# Side-chain swaps in a nanobody against a bacterial plasmid stabilization protein

Target, a bacterial plasmid stabilization protein: MLYKIVLTRVAEKEYGYLFKHNRPIFERVKKALHSIALDPYQGKPLKLKLKGKWSYRVGMYRIIYSIDNNILTVFILDIGHRREVYR

Starting nanobody, numbered sequentially along its chain: QVQLQESGGGLVQAGGSLRLSCAASGSVILIFAAGWYRQAPGKQRELVAHSLSEGVIFYADSVKGRFTISRDNAKNTVYLQMNSLKPEDTAVYYCNADVFSSRASLGDYWGQGTQVTVSS

Co-folded model of the target and the binder:
């Protein structure tokens, strides 16, 4: 099932920053958005205060998103450099 | 099964305009993302314009305000309008698109390039 991808203002700014300043990561994030559009459930479901949201890893970056199946849309909430220790 | 074909390149004087077209043919269901890249001799290919959707559009600083990416999904065609051209815009311009050829098949495709030469 193909999902529509919608970036929040936060995610759009981060995507634009990668476009301007980090082309290798920009290309990988773009491809990650393809994968999420095809199957958003392949990501990692988040817990606790982020319950109901999902994470997709791109090297040292992560894409945080939510899935709305009623309108077949994925909302990309954040694209950020990972600062947390791997679990 | 998907092919991209650029057109509209050529020789133009500085200050002039060109419109590049990139037609996607074959099994095209949806163009997910599109971009224009350019490569001058001896330099690395650079991304100058990117469209993820109508509202998510980015330009390299060197072309912002002068170049406009757009697309016509009914014609499966991506455009680059280039205004106020400068000699430093001289390059081979490549179309790149991520295209769904089925609900389960997404491909990354490139055109063969079109030469743009801007004379002073």
């Amino acid at each position: 099932m193909l999902y529509k991808i919608v970036l929040t203002r936060v995610a759009e700014k981060e995507y634009g920053y990668l476009f301007k300043h980090n082309r290798p990561i920009f290309e990988r994030v773009k491809k990650a958005l393809h994968s999420i559009a095809l199957d958003p459930y392949q990501g990692k479901p988040l817990k606790l205060k982020l319950k109901g949201k999902w994470s997709y890893r791109v090297g040292m970056y992560r894409i945080i998103y939510s899935i709305d199946n009623n309108i077949l849309t994925v909302f990309i909430l954040d694209i950020g450099h990972r600062r947390e220790v791997y679990r | 099964q998907v092919q991209l074909q650029e057109s509209g390149g050529g020789l133009v004087q500085a200050g002039g305009s060109l419109r590049l077209s990139c037609a996607a043919s074959g099994s095209v269901i949806l163009i997910f993302a599109a971009g224009w890249y350019r490569q001058a001799p001896g330099k690395q290919r650079e991304l100058v314009a990117h469209s993820l959707s109508e509202g998510v559009i980015f330009y390299a600083d060197s072309v912002k305000g002068r170049f406009t990416i757009s697309r016509d999904n009914a014609k499966n065609t991506v455009y680059l309008q280039m205004n106020s051209l400068k000699p430093e815009d001289t390059a081979v311009y490549y179309c790149n698109a991520d295209v769904f050829s089925s609900r389960a098949s997404l491909g990354d495709y490139w055109g063969q390039g079109t030469q743009v030469t801007v004379s002073s």

All structures here were predicted, and every verdict on binding was computed from them rather than measured.

1. The first swap was Leu52Glu, in the nanobody's CDR2 loop, where the leucine rested against target Tyr15. The variant was predicted to bind worse than the starting design, which remained the incumbent. It could not be placed reliably on the target, so its contacts are unknown. Exchanging a hydrocarbon for a carboxylate beside an aromatic ring probably sacrificed nonpolar contact and added a cost for shedding water.

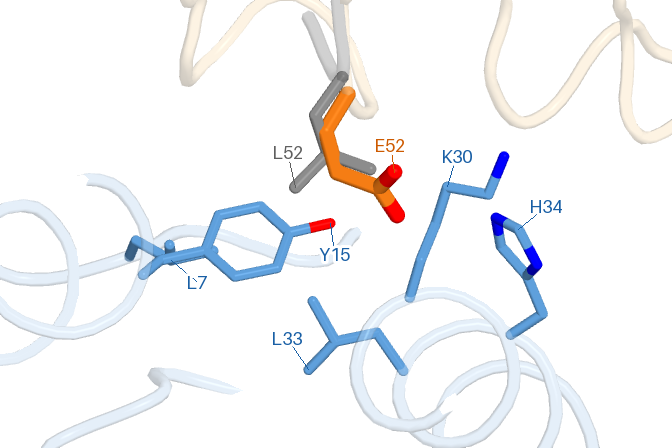
Leu52Glu near target Leu7, Tyr15 and Leu33, with the old side chain in gray, the new one in orange and target residues in blue. Only one of the repeated predictions is pictured each time, with dashes for its possible hydrogen bonds; the discussion ignores those that don't recur across predictions.

2. Phe58Leu replaced a CDR2 ring that lay against Tyr15, Gly16 and Phe19 on a target helix. This design scored above the start and became the incumbent. Leucine kept the same partners, while binder Glu54 gained contact with target Lys4, and binder Val56 with target Glu12. The smaller, still hydrophobic side chain may have let the loop settle closer.

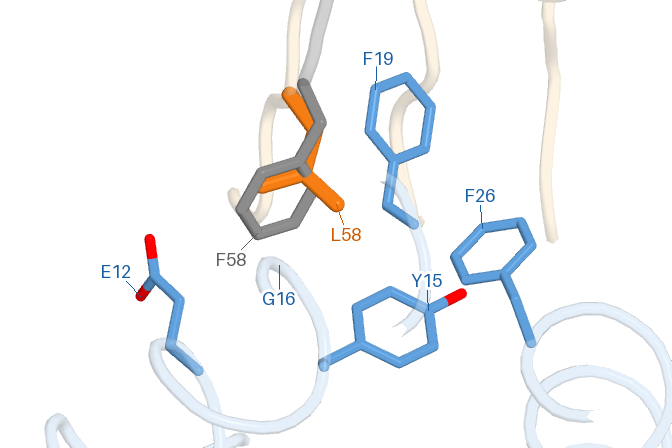
Phe58Leu beside target Tyr15, Gly16 and Phe19.

3. Glu54Arg reversed the charge of a CDR2 residue that touched Lys4 and Ile5 near the target's amino terminus. The swap was predicted to be damaging and was dropped. Arginine lost contact with Lys4 and only grazed target Ile5 and Val6, plausibly because the lysine repelled a second positive charge.

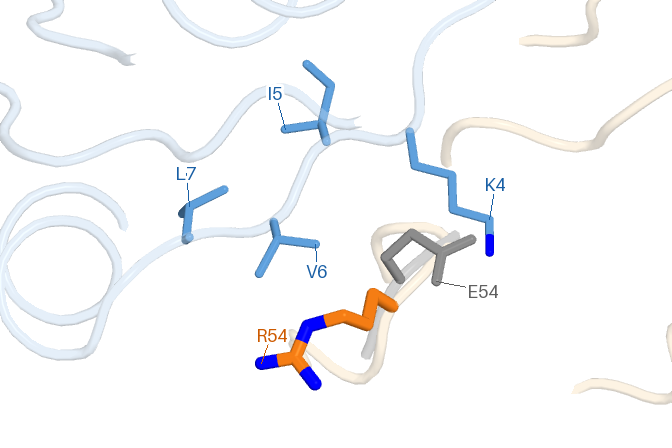
Glu54Arg beside target Lys4, Ile5 and Val6.

4. In CDR1, Phe32Trp enlarged a ring that sat against target Ile5, Leu33 and His34. The result scored below the incumbent. Tryptophan retained those partners and reached target Ala37, but binder Asp98 lost its hydrogen bond and its packing with His34. The extra bulk seems to have disturbed a neighbouring interaction, at a cost greater than its own gain.

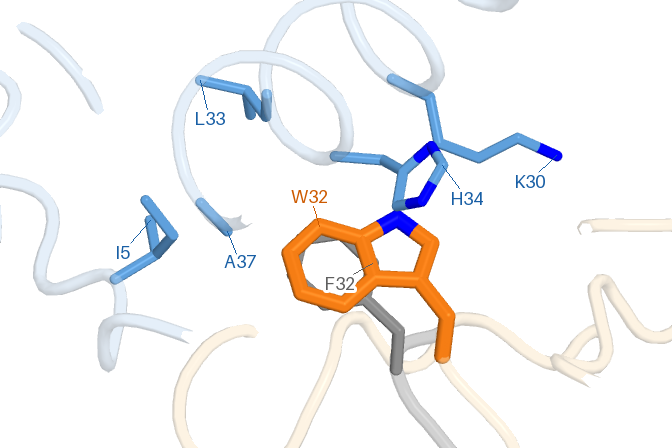
Phe32Trp among target Ile5, Leu33, His34 and Ala37.

5. Asp98Tyr removed a CDR3 carboxylate that formed a salt bridge with target Lys30 and both touched and hydrogen-bonded to target His34. The variant was predicted to bind better and took over as incumbent. Tyrosine gave up the polar bonds and lay against both residues instead. Binder Phe32 reached target Ala37, Leu58 reached target Phe26, and Leu47 traded side-on contact with target Arg23 for a backbone hydrogen bond. Binder His50 lost target Phe19, and Glu54 lost target Lys4. A ring covering the lysine's hydrocarbon stem and the histidine may be worth more than a salt bridge that competes with water, although the wider rearrangement could also have contributed.

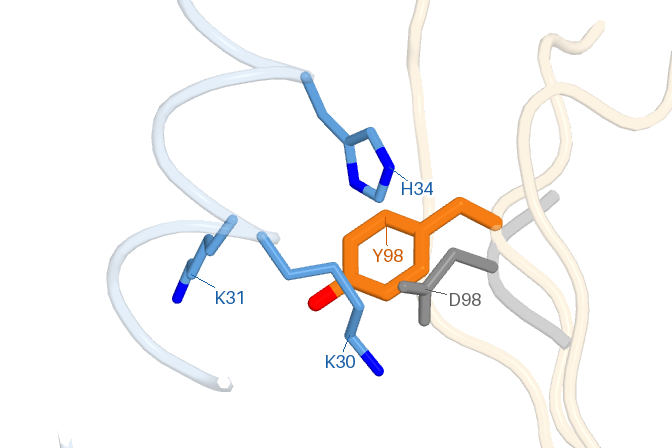
Asp98Tyr beside target Lys30, Lys31 and His34.

6. Tyr98Phe took the hydroxyl off the ring that now met target Lys30 and His34. The swap was predicted to be tolerated, with no clear gain, so tyrosine stayed. Phenylalanine kept His34 but not Lys30. This suggests that the ring against the histidine mattered more than either the hydroxyl or the lysine contact.

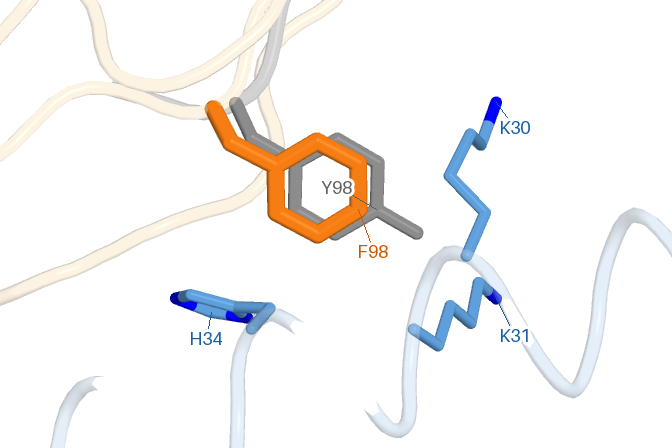
Tyr98Phe beside target Lys30, Lys31 and His34.

7. Tyr59Gln altered a CDR2 residue that only brushed target Phe19. Binding was predicted to be worse, and the incumbent stood. Glutamine brushed Phe19 in the same way, so the contacts do not explain the decline.

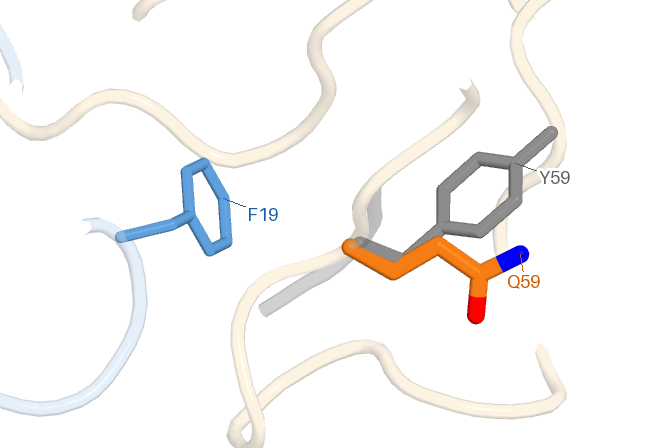
Tyr59Gln near target Phe19.

8. Tyr59Leu put an aliphatic side chain in place of the same tyrosine at the fringe of target Phe19. It scored about level with the incumbent and was not kept. Leucine remained marginal to the interface, while binder Glu54 gained contact and a salt bridge with target Lys4. Position 59 apparently did not need a ring, and the new ion pair brought no evident net benefit.

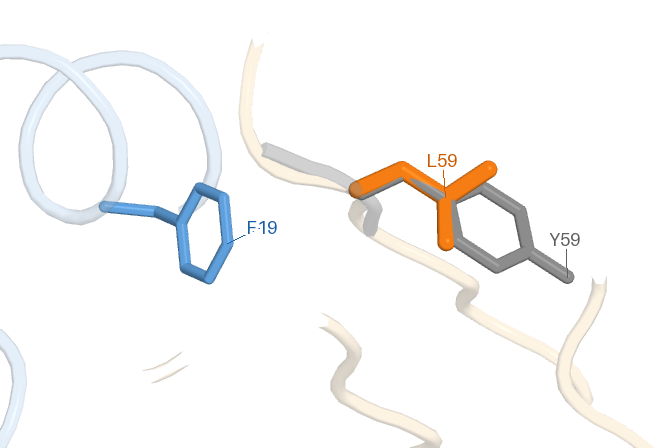
Tyr59Leu near target Phe19.

9. Leu52Arg introduced a positive charge where the incumbent's leucine touched target Leu7 and Tyr15. This variant scored below the incumbent and was set aside. Arginine held on to Tyr15 but lost Leu7, and binder Leu30 parted from target Leu2. With both charges now disfavoured at position 52, the likeliest reading was that this nonpolar patch needed a nonpolar partner.

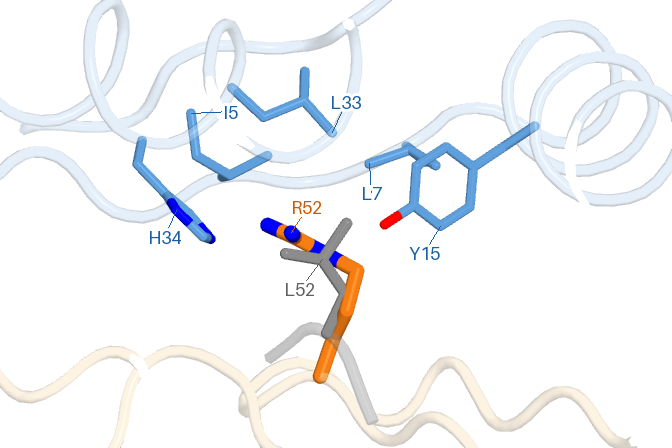
Leu52Arg near target Leu7, Tyr15 and Leu33.

10. Leu58Gly deleted the side chain that nestled among target Tyr15, Gly16, Phe19 and Phe26. The design was predicted to bind far worse and was discarded. No dependable arrangement of the complex emerged. Glycine presumably left the aromatic patch uncovered, and it may also have loosened the binder's backbone.

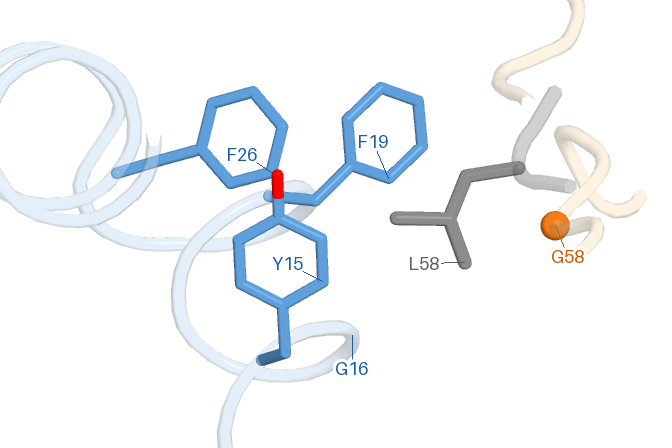
Leu58Gly facing target Tyr15, Gly16, Phe19 and Phe26.

11. Leu58Gln offered a polar side chain of similar size in place of the leucine touching target Tyr15, Gly16, Phe19 and Phe26. The prediction was that this swap was damaging, and leucine stayed. Glutamine contacted only Phe19. Size alone seemed insufficient, probably because an amide is a poor match for a surface of aromatic rings.

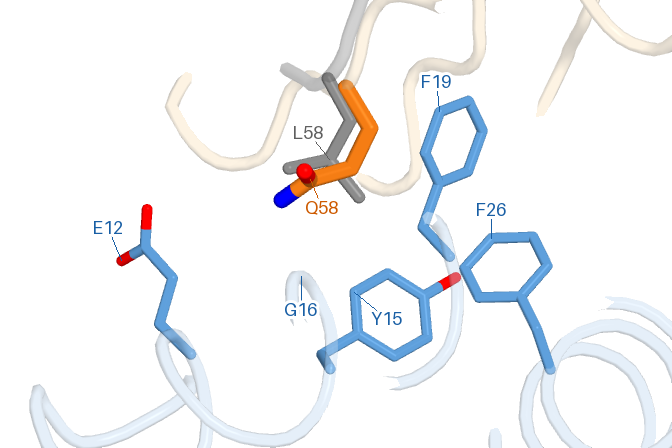
Leu58Gln facing target Tyr15, Gly16, Phe19 and Phe26.

12. Leu58Ile moved the branch point of the same side chain, again starting from contacts with target Tyr15, Gly16, Phe19 and Phe26. The isomer scored far below the incumbent and was rejected. It kept Tyr15 and Phe19 but missed Gly16 and Phe26. Binder His50 also lost Phe26 and Leu47 lost its backbone hydrogen bond to target Arg23, although Glu54 regained target Lys4. Since the two side chains are about equally hydrophobic, shape was the likely cause: isoleucine branches next to the backbone, whereas leucine spreads out farther along.

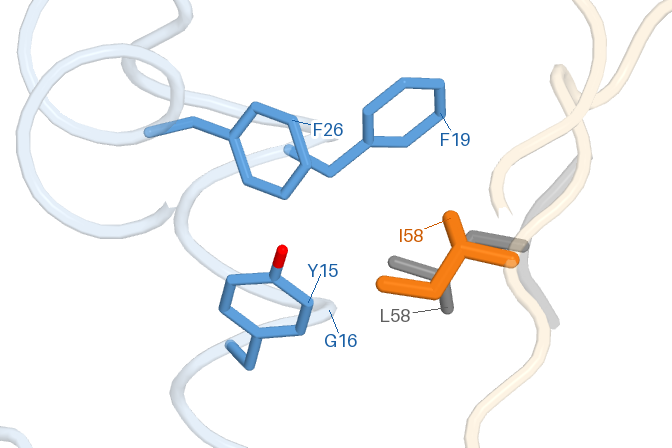
Leu58Ile facing target Tyr15, Gly16, Phe19 and Phe26.

13. Gly55Arg + Ala104Arg changed a CDR2 glycine that skimmed target Glu12 and a CDR3 alanine that skimmed target Leu38. Together the swaps were predicted to be advantageous, and both entered the incumbent. Arg55 formed a salt bridge with Glu12, while Arg104 had only the faintest contact with Leu38. The ion pair offers a plausible explanation, but neither swap was tried alone, so the credit cannot be divided.

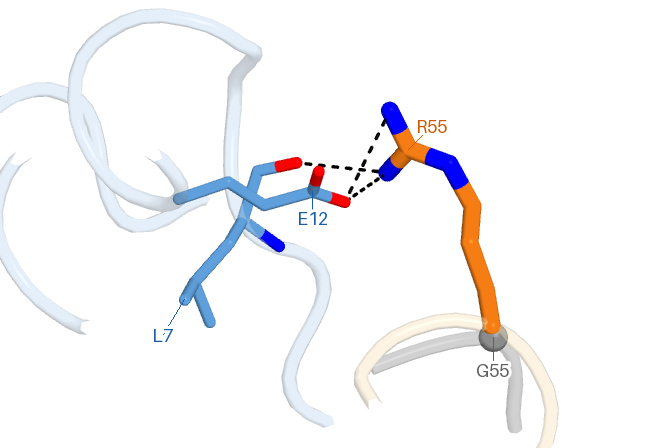
Gly55Arg near target Leu7 and Glu12.

14. His50Trp enlarged a CDR2 residue that hydrogen-bonded to target Tyr15 and lay against Tyr15, Phe26 and Lys30. Predicted to bind better, this design became the incumbent. Tryptophan preserved all of those interactions. In CDR3, Asn96 gained a hydrogen bond to target Lys30, Tyr98 reached target Lys31, and Leu106 reached target Leu38. The indole probably filled the site more completely while still offering a ring NH for hydrogen bonding.

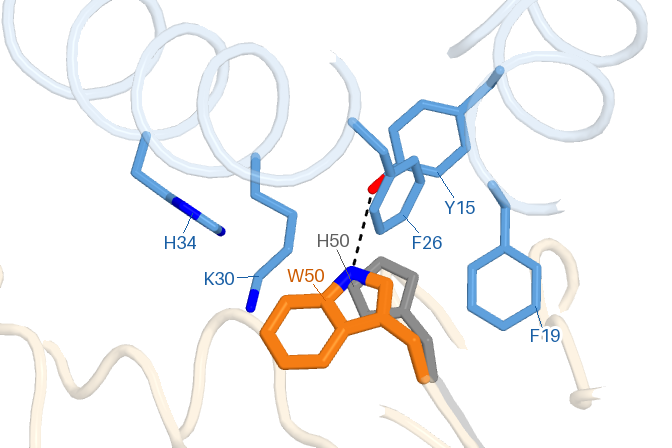
His50Trp among target Tyr15, Phe26 and Lys30.

15. Tyr59Ser shrank the binder residue that still lay at the edge of target Phe19. Predicted binding was essentially unchanged, and the incumbent was retained. Serine was just as peripheral, and binder Tyr98 lost its contact with target Lys31. Neither that contact nor bulk at position 59 appeared to count for much.

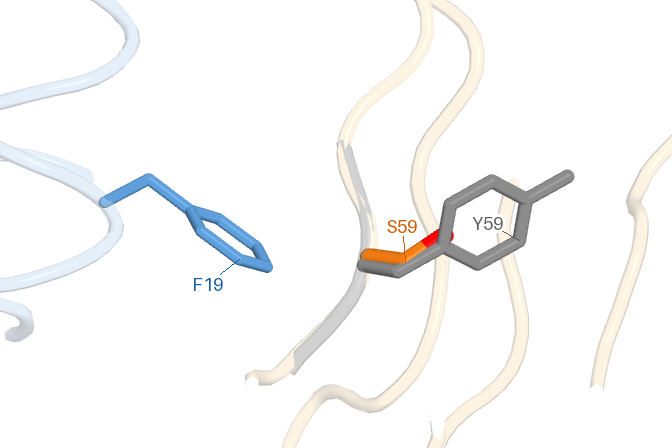
Tyr59Ser near target Phe19.

16. Leu58Val shortened the side chain that spanned target Tyr15, Gly16, Phe19 and Phe26. The variant scored below the incumbent, so leucine was kept. Like isoleucine, valine touched only Tyr15 and Phe19. Binder Trp50 lost its packing against Tyr15 and Phe26, and Tyr98 lost target Lys31. Branching near the backbone again seemed to fit poorly and to unsettle position 50, though the contacts do not show why isoleucine had cost more.

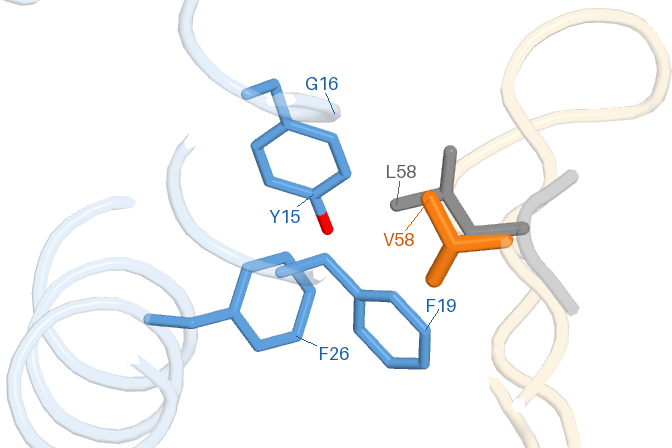
Leu58Val facing target Tyr15, Gly16, Phe19 and Phe26.

17. Tyr59Thr placed a small, branched alcohol where tyrosine glanced off target Phe19. The swap was predicted to be tolerated but offered no advantage, and it was not adopted. Threonine scarcely met Phe19, while binder Trp50 lost packing against target Tyr15 and Tyr98 lost target Lys31. As with leucine and serine, the peripheral location probably allowed the change, leaving glutamine an unexplained exception.

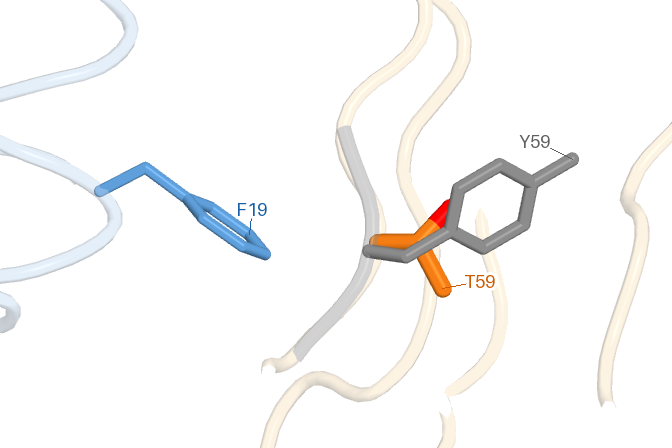
Tyr59Thr near target Phe19.

The best design overall was the incumbent from step 14, carrying His50Trp + Gly55Arg + Phe58Leu + Asp98Tyr + Ala104Arg. It was predicted to bind far better than the start, and its interface was modelled with confidence.

Final nanobody: QVQLQESGGGLVQAGGSLRLSCAASGSVILIFAAGWYRQAPGKQRELVAWSLSERVILYADSVKGRFTISRDNAKNTVYLQMNSLKPEDTAVYYCNAYVFSSRRSLGDYWGQGTQVTVSS

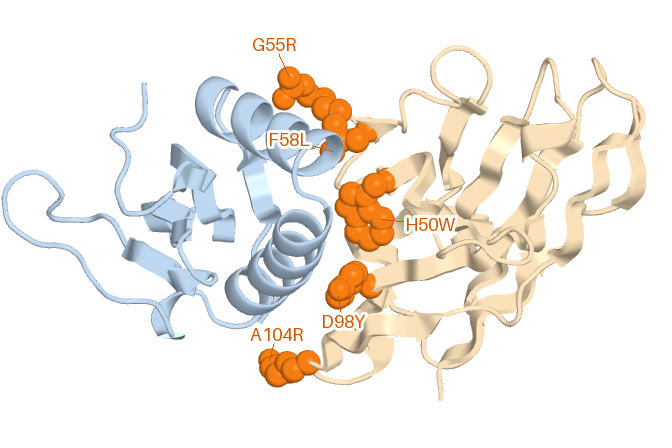
The whole final complex, with the target in pale blue, the binder in pale orange and the side chains that differ from the start as orange spheres.

The predictions favoured a binder that closely covered the target's aromatic patch of Tyr15, Phe19 and Phe26. Binder position 58 was especially selective: leucine did better there than a ring, a polar amide, glycine or a side chain branched near the backbone. Position 50 preferred tryptophan to histidine, combining a larger surface with a hydrogen bond to Tyr15. Position 52 favoured leucine over either charge, in contact with target Leu7, Tyr15 and Leu33. On the helix bearing target Lys30 and His34, tyrosine at binder position 98 outdid aspartate, and phenylalanine served about as well. At position 32, the predictions favoured keeping phenylalanine and avoiding the bulk of tryptophan.

Around this core, the preferred design paired binder Arg55 with target Glu12, although that arginine was assessed only together with Arg104. Position 54, near target Lys4, did better as glutamate than as arginine. The final model also had binder Asp61 paired with target Lys20, Tyr37 hydrogen-bonded to target Glu27 and Lys30, Leu47 against target Phe19 and Phe26, and Phe100 against target Leu2, but none of these positions was varied. Position 59 accepted several side chains, though not glutamine, and gained from none. Overall, the predictions favoured well-shaped hydrophobic side chains at the centre, with charges kept off the nonpolar patch and matched to their neighbours at the rim.